# A nanobody at the surface of a Dabb family protein

The target was a bacterial Dabb family protein: MLSHIVLFWLKPELTETEVQAFREGLEALKTIPTTRGVYIGTPAPTAPRPVIDTSYSIGITVLFDSIADHDAYQVHPAHQGFLKRFGNCWSKVLIYDFM

The starting nanobody, numbered sequentially along its chain, was: QVQLQESGGGLVQAGGSLRLSCAASGYAFSEYAMAWYRQAPGKEREFVAAIARSGTTYYADSVKGRFTISRDNAKNTVYLQMNSLKPEDTAVYYCAAFVVTERGYYDYWGQGTQVTVSS

Computed backbone of the complex, before any changes:
């Protein structure tokens, strides 16, 4: 089981409509058949602690059965379409892959 | 920055085979995922096949079992072996390269090569 965690810092000049479109773009990644699970959200309202980083705008967790399934996801046309449409929306992206 | 040039297109009889090549020039070919897209007259450009940096492949349903994508990082080249060609495979075929960086997404496209499949 591979956990693929991506945190996005969206550009501050995006409108609310553009942020919503970005979120919907991430939701469309759920259609990619090589994933085991896709979870999308914003910083949760848990009690603040110094070790909790809430500076990102939106995150996605994608679960895969294997690295091969992850690699197929990365080149899948739906994923490439997301990147083409929204790849200029962030100022920073950070990825954590663990298994 | 990568520049892409397709070759190997042409006229072929239905049931025949062609091998397309896409030569990349510029830096860091091995960092890119590569894909083939095609566009028939009056239709939208459609996905054909992709190959990750790792060599993992993905195919459109319409070409599975007939087309094979491969890459040779030493030659900075990606290939599309097209077997059992059908008239509906007639299109301009485009090579594309993709990369995601911390600061964004970049893609690069070739000029295209015509494939015509006659009955």
């Amino acid at each position: 089981m591979l956990s693929h965690i991506v945190l996005f810092w969206l550009k501050p000049e995006l409108t609310e409509t553009e942020v919503q479109a970005f979120r919907e773009g991430l939701e469309a990644l759920k259609t990619i058949p090589t994933t085991r699970g896709v979870y999308i959200g914003t910083p949760a309202p848990t009690a603040p602690r110094p070790v909790i980083d809430t500076s990102y705008s939106i995150g996605i967790t994608v679960l895969f059965d294997s690295i091969a399934d992850h690699d197929a996801y990365q080149v899948h046309p739906a994923h490439q379409g997301f990147l083409k449409r929204f790849g200029n929306c962030w100022s920073k992206v950070l990825i954590y892959d663990f298994m | 920055q990568v520049q892409l040039q397709e070759s190997g297109g042409g006229l072929v009889q239905a049931g025949g085979s062609l091998r397309l090549s896409c030569a990349a020039s510029g830096y860091a070919f091995s960092e890119y995922a590569m894909a083939w897209y095609r566009q028939a007259p009056g239709k939208e450009r459609e996905f054909v096949a992709a190959i990750a940096r790792s060599g993992t492949t993905y195919y459109a349903d319409s070409v599975k079992g007939r087309f094979t994508i491969s890459r040779d990082n030493a030659k900075n080249t990606v290939y599309l072996q097209m077997n059992s060609l059908k008239p509906e495979d007639t299109a301009v075929y485009y090579c594309a390269a993709f990369v995601v960086t911390e600061r964004g997404y970049y893609d690069y496209w070739g000029q295209g090569t015509q494939v015509t499949v006659s009955s």

All structures and effects on binding described here were predicted by computation, and none was measured.

## CDR3 and CDR2 against the target's helices and loop

The first mutant carried the nanobody edits V100N and Y105T. Judged against the starting sequence, they conferred greatly diminished predicted binding. In CDR3, V100 had rested on target L83, while Y105 had covered target L83, K84 and G87, hydrogen-bonding to Q80 and, backbone to backbone, to G87. The mutant could not be placed reliably on the target, so neither edit could be singled out.

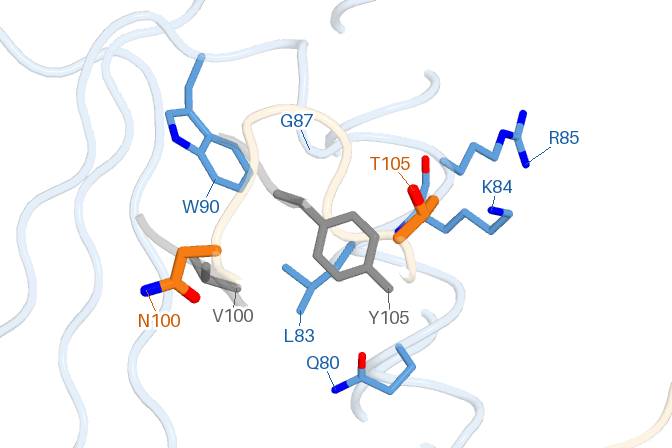
V100N and Y105T laid onto the earlier pose near target Q80, L83, K84 and G87, with old side chains gray, new ones orange and target residues blue. In every panel, a dashed line is a polar contact in that particular model; the text counts only contacts that most of the models share.

For E102D with Y105V, the predicted consequence for complex formation was a large loss. Binder E102 had formed a backbone hydrogen bond with target W90. Aspartate kept the charge on a shorter side chain, while valine removed the ring and hydroxyl at 105. No dependable complex emerged to show the new contacts.

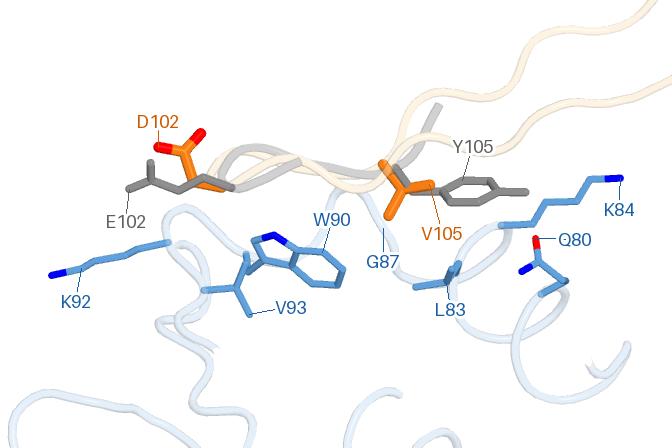
E102D and Y105V near target Q80, L83, K84 and W90.

Once S54E was introduced, the nanobody became a weaker predicted binder. This CDR2 serine had hydrogen-bonded to target D71. Glutamate instead brought a negative charge close to that aspartate, probably exchanging a favorable interaction for repulsion.

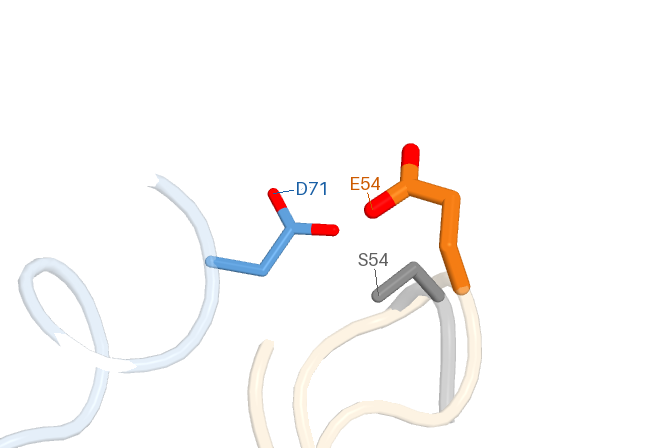
S54E beside target D71.

With E102I and Y105V, computed affinity fell far below that of the parent sequence, still the starting design. Two branched hydrocarbon side chains replaced the polar residues that had bonded to target W90 and Q80, and the binding geometry became uncertain. Y105V had now failed beside two different edits, although it was never tried alone.

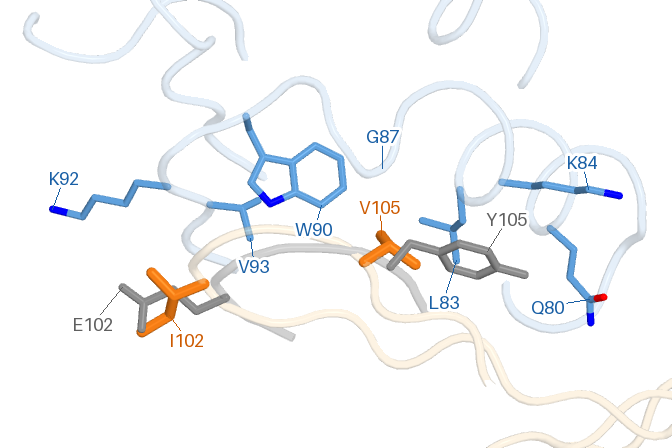
E102I and Y105V near target Q80, L83, K84 and W90.

Compared with the parent sequence, T56V and R103E conferred essentially no change in predicted binding. Valine, similar in shape to threonine, gave up the hydrogen bond to target D71 but stayed against D71 and A72 and also reached A68, which may have compensated. Binder residue 103 only grazed the target around W90 with either charge. Neither edit was kept.

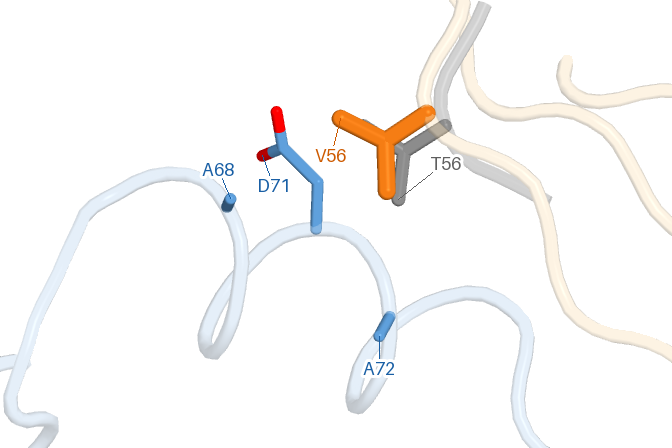
T56V with target A68, D71 and A72.

## The loops around target V75 and L83

A33N together with V100N brought a predicted gain in complex formation, and this mutant became the parent sequence. In CDR1, A33 had scarcely reached target V75, whereas the longer asparagine packed against it. N100 maintained the contact with target L83. Elsewhere, binder Y105 added packing against target Q80, and binder E102 lost its backbone hydrogen bond to target W90. Fuller contact with V75 may have helped, but the contributions of the two edits were not separated.

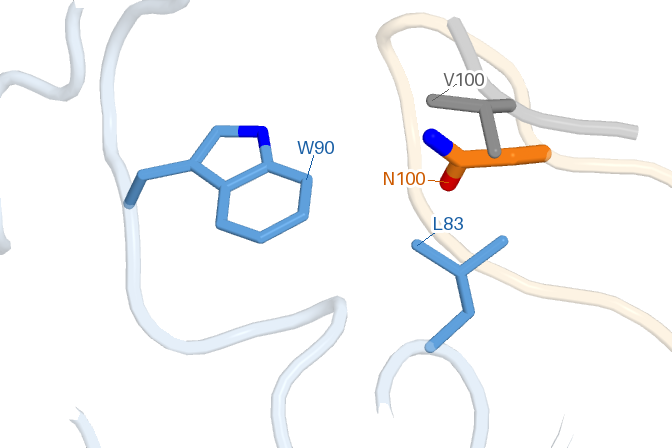
V100N with target L83 and W90.

With N33W and S54Y in place, the nanobody was predicted to be a much weaker binder. N33 had lain against target V75, and S54 had bonded to target D71. Two large aromatic side chains may have been too bulky for these close approaches, though there was no reliable structure to confirm crowding.

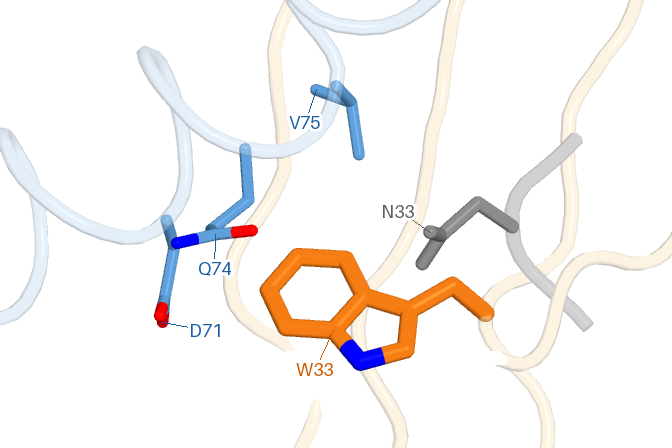
N33W near target D71, Q74 and V75.

## CDR2 and CDR3 along target A68 to K84

T56L alone produced a steep decline in computed affinity. Threonine had fitted against target A68, D71 and A72 and hydrogen-bonded to D71; leucine yielded no convincing arrangement. Because valine had earlier given up that bond without evident cost, leucine's greater length and different branching were likelier causes than the missing hydroxyl.

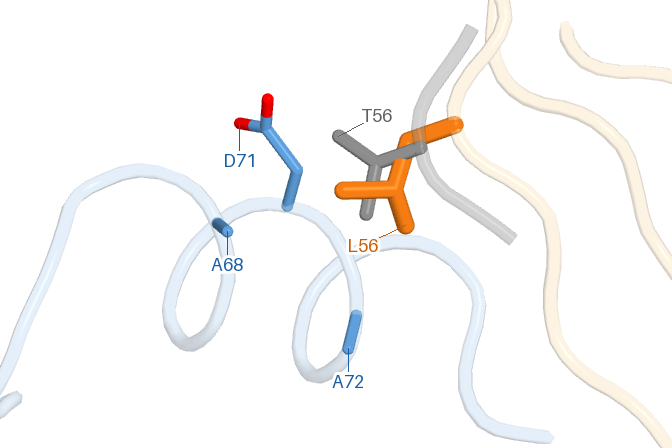
T56L with target A68, D71 and A72.

Relative to the parent sequence, T56Y and F98M greatly diminished modelled binding. Tyrosine put a large ring where threonine had met the target helix, and methionine replaced the CDR3 ring that had lain on target V75 and Q80. Either extra bulk or the loss of a rigid packing surface could have mattered, but the new contacts remained unresolved.

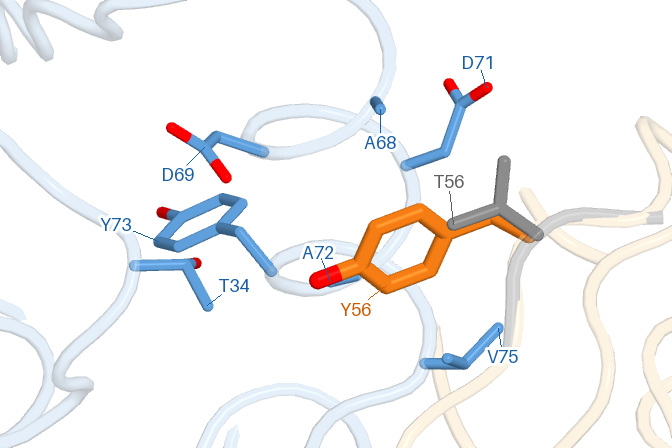
T56Y laid onto the earlier pose near target A68, D71 and A72.

The expected consequence of Y58N with F98I was a large loss in complex formation. Binder Y58 had spanned target P33, T34, H76 and P77 and hydrogen-bonded to H76, while F98 had covered target V75 and Q80. Both rings disappeared at once, and without a trustworthy complex the cost could not be divided between them.

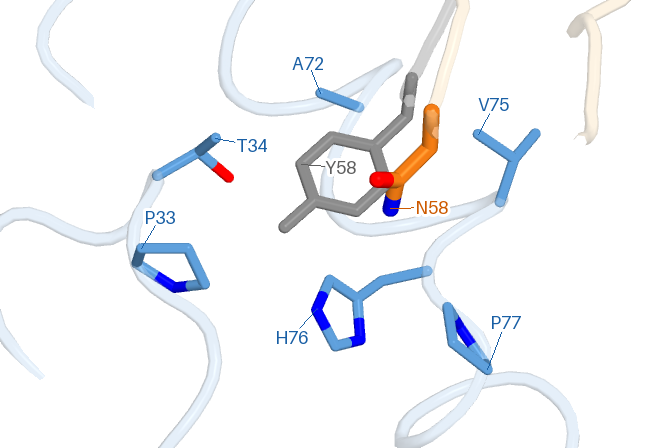
Y58N near target P33, T34, H76 and P77.

Once A50R and F98I were introduced, the nanobody became a far weaker binder in the prediction. Both original residues had touched target V75. A long, charged arginine plausibly suited this nonpolar contact less well than alanine did, and isoleucine could not reproduce the flat face of F98. The mutant had no well-defined position on the target.

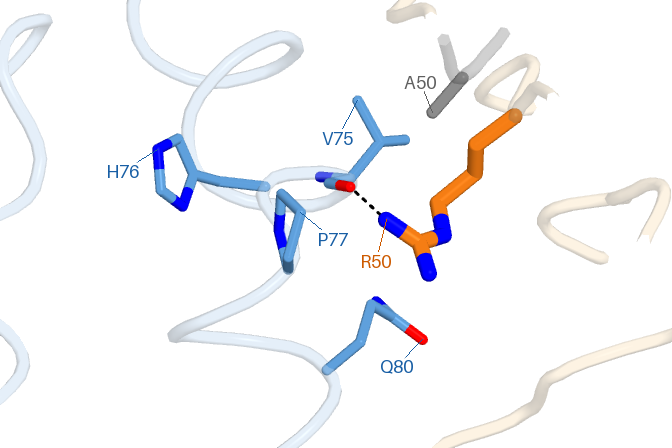
A50R near target V75, H76, P77 and Q80.

For I51W with Y58H, predicted affinity dropped sharply. Binder I51 had only brushed target V75, so its direct contact offered little explanation. Tryptophan might have disturbed CDR2 itself, or histidine might have suited the patch at target H76 and P77 poorly; the modelled complex was too uncertain to tell.

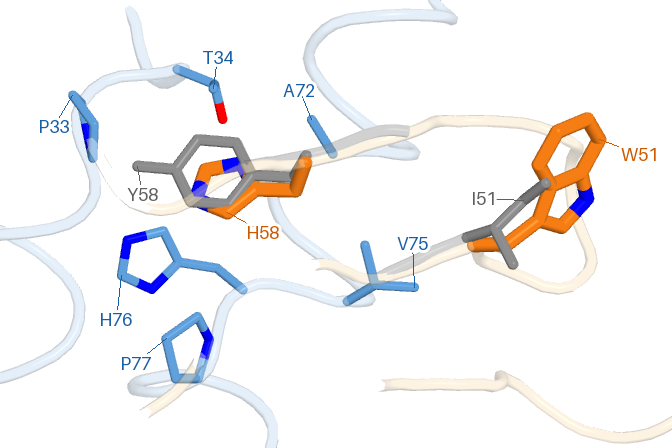
I51W and Y58H laid onto the earlier pose near target V75, H76 and P77.

Judged against the parent sequence, T56R and F98L conferred much poorer predicted binding. Arginine could in principle have paired with target D71, but no credible complex supported that idea. This mutant again combined a larger residue at binder position 56 with removal of the ring that had rested on target V75 and Q80.

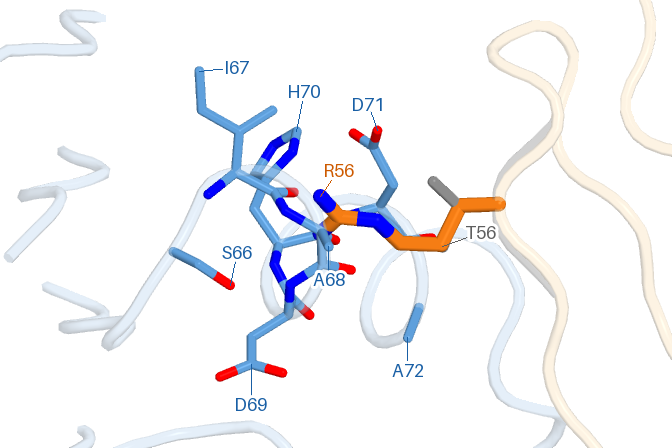
T56R laid onto the earlier pose near target A68, D69, D71 and A72.

S54T with Y105F made no appreciable difference to predicted complex formation. T54 preserved the hydrogen bond to target D71 and added packing there. F105 lost the bond to target Q80 but still lay against Q80, L83 and K84. Binder D107 gained packing on target K84, while binder F98 lost it on target V75. The tyrosine hydroxyl seemed dispensable in this setting, and the parent sequence was retained.

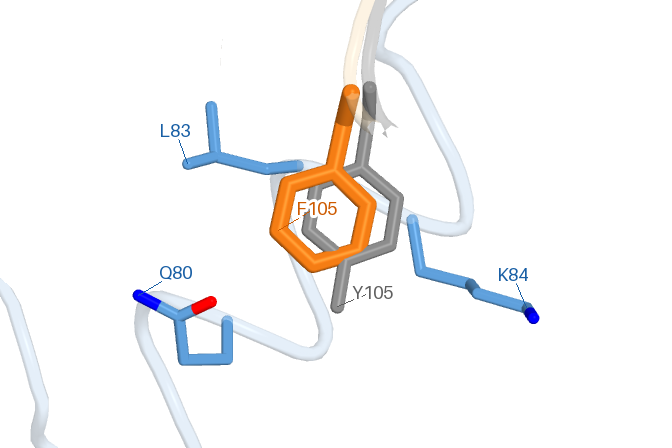
Y105F with target Q80, L83 and K84.

## The surface from target A72 to Q80

Once Y58V and V99I were introduced, the nanobody became a tighter predicted binder, and both edits were carried forward. V58 gave up the tyrosine's contacts with target P33, T34, H76 and P77 and settled on A72 and V75. Binder residue 99 had no persistent target contact before or after. A compact hydrocarbon plausibly suited that nonpolar patch better than the polar asparagine or histidine tried earlier, although an indirect contribution from I99 could not be excluded.

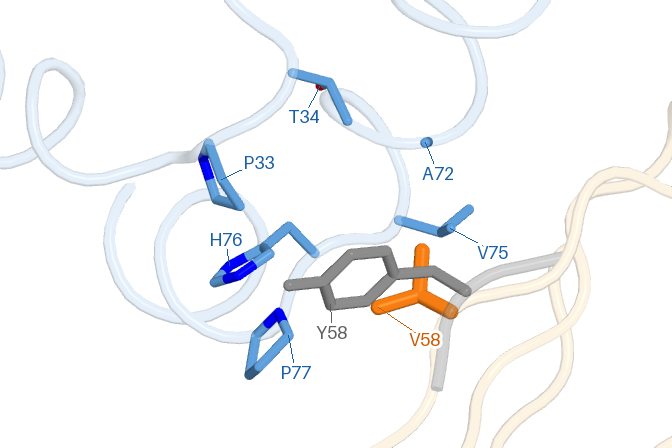
Y58V near target P33, T34, A72, V75, H76 and P77.

With A52T, computed affinity declined greatly from that of the new parent sequence. Alanine had packed against target V75; threonine touched both V75 and D71, yet a hydrogen bond between binder Y37 and target Q80 disappeared. The branched side chain may have shifted the nanobody enough to spoil the fit elsewhere.

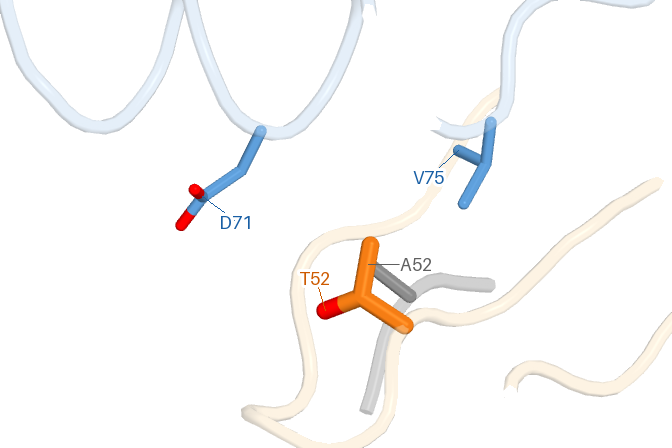
A52T with target D71 and V75.

Compared with the parent sequence, Y105T conferred improved predicted binding and was kept. Threonine retained the packing on target L83 and K84 and hydrogen-bonded to Q80, which the tyrosine in this parent had not done. Binder N100 gained hydrogen bonds to target Q80 and the Q74 backbone, and binder E102 recovered its backbone bond to target W90, although binder Y37 lost its bond to Q80. The smaller residue may have let CDR3 settle more closely. Y105T and V100N had together fared very poorly in the first mutant, so their value apparently depended on the intervening edits at 33, 58 or 99.

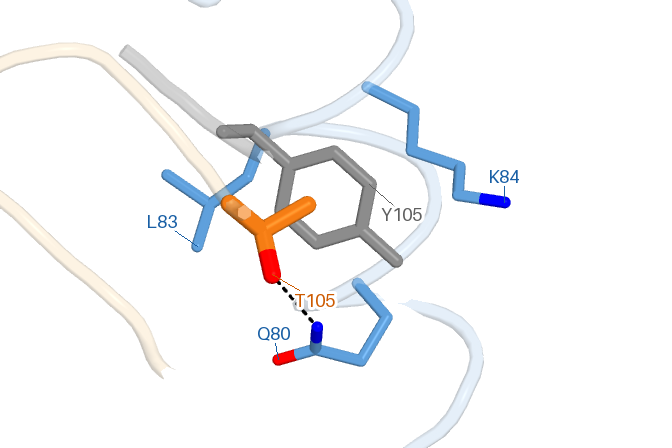
Y105T with target Q80, L83 and K84.

For A52I with N100M, the modelled consequence was a large loss in complex formation. Methionine lacked the amide that had suited N100 to hydrogen bonding with target Q74 and Q80. Isoleucine added branching near target D71 and V75, where threonine had already been unfavorable. Either could have contributed, and no reliable placement was found.

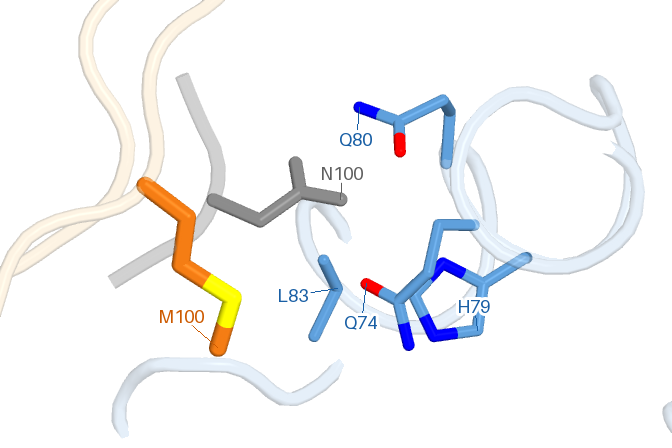
N100M laid onto the earlier pose near target Q74, H79, Q80 and L83.

After A50E, the nanobody was expected to be a much weaker binder. The alanine methyl group had sat against target V75, whereas glutamate left the complex poorly defined. Together with the earlier arginine mutant, this suggested that the site had little room for a long side chain of either charge.

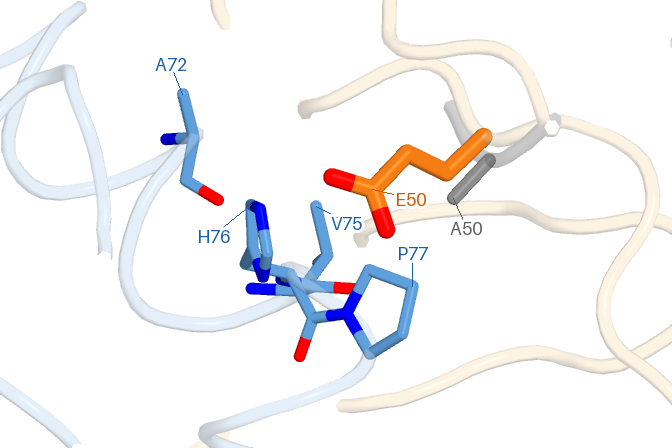
A50E near target A72, V75, H76 and P77.

## The interface as a whole

The best design carried A33N, Y58V, V99I, V100N and Y105T. It was predicted to bind far better than the starting nanobody, through a confidently modelled interface.

Its sequence was: QVQLQESGGGLVQAGGSLRLSCAASGYAFSEYNMAWYRQAPGKEREFVAAIARSGTTVYADSVKGRFTISRDNAKNTVYLQMNSLKPEDTAVYYCAAFINTERGTYDYWGQGTQVTVSS

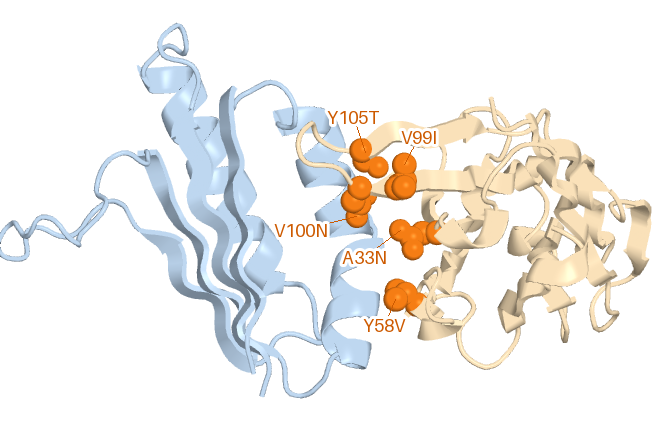
The final complex, with the target pale blue, the nanobody pale orange and side chains that differ from the start as orange spheres.

The predictions favored a close fit around target V75, supplied by compact binder residues N33, A50 and V58 and the ring of F98, with framework F47 resting on target P77. Along target D71 and A72, they favored a small hydroxyl-bearing residue at binder position 54 and a short, branched one at 56. In CDR3, the preferred combination was an amide at 100 bonding to target Q74 and Q80, and threonine at 105 bonding to Q80 while packing on L83 and K84. A backbone hydrogen bond from binder E102 to target W90 and a salt bridge from binder D107 to target K84 completed the interface.

The predictions disfavored a negative charge at binder position 54 beside target D71, long charged residues at 50, and added bulk at 52 or 56. They also argued for keeping F98, although it was only ever replaced alongside another edit. Overall, they favored modestly sized side chains, nonpolar packing around target V75 and hydrogen bonds around target Q80, with each choice judged in the context of the other binding loops.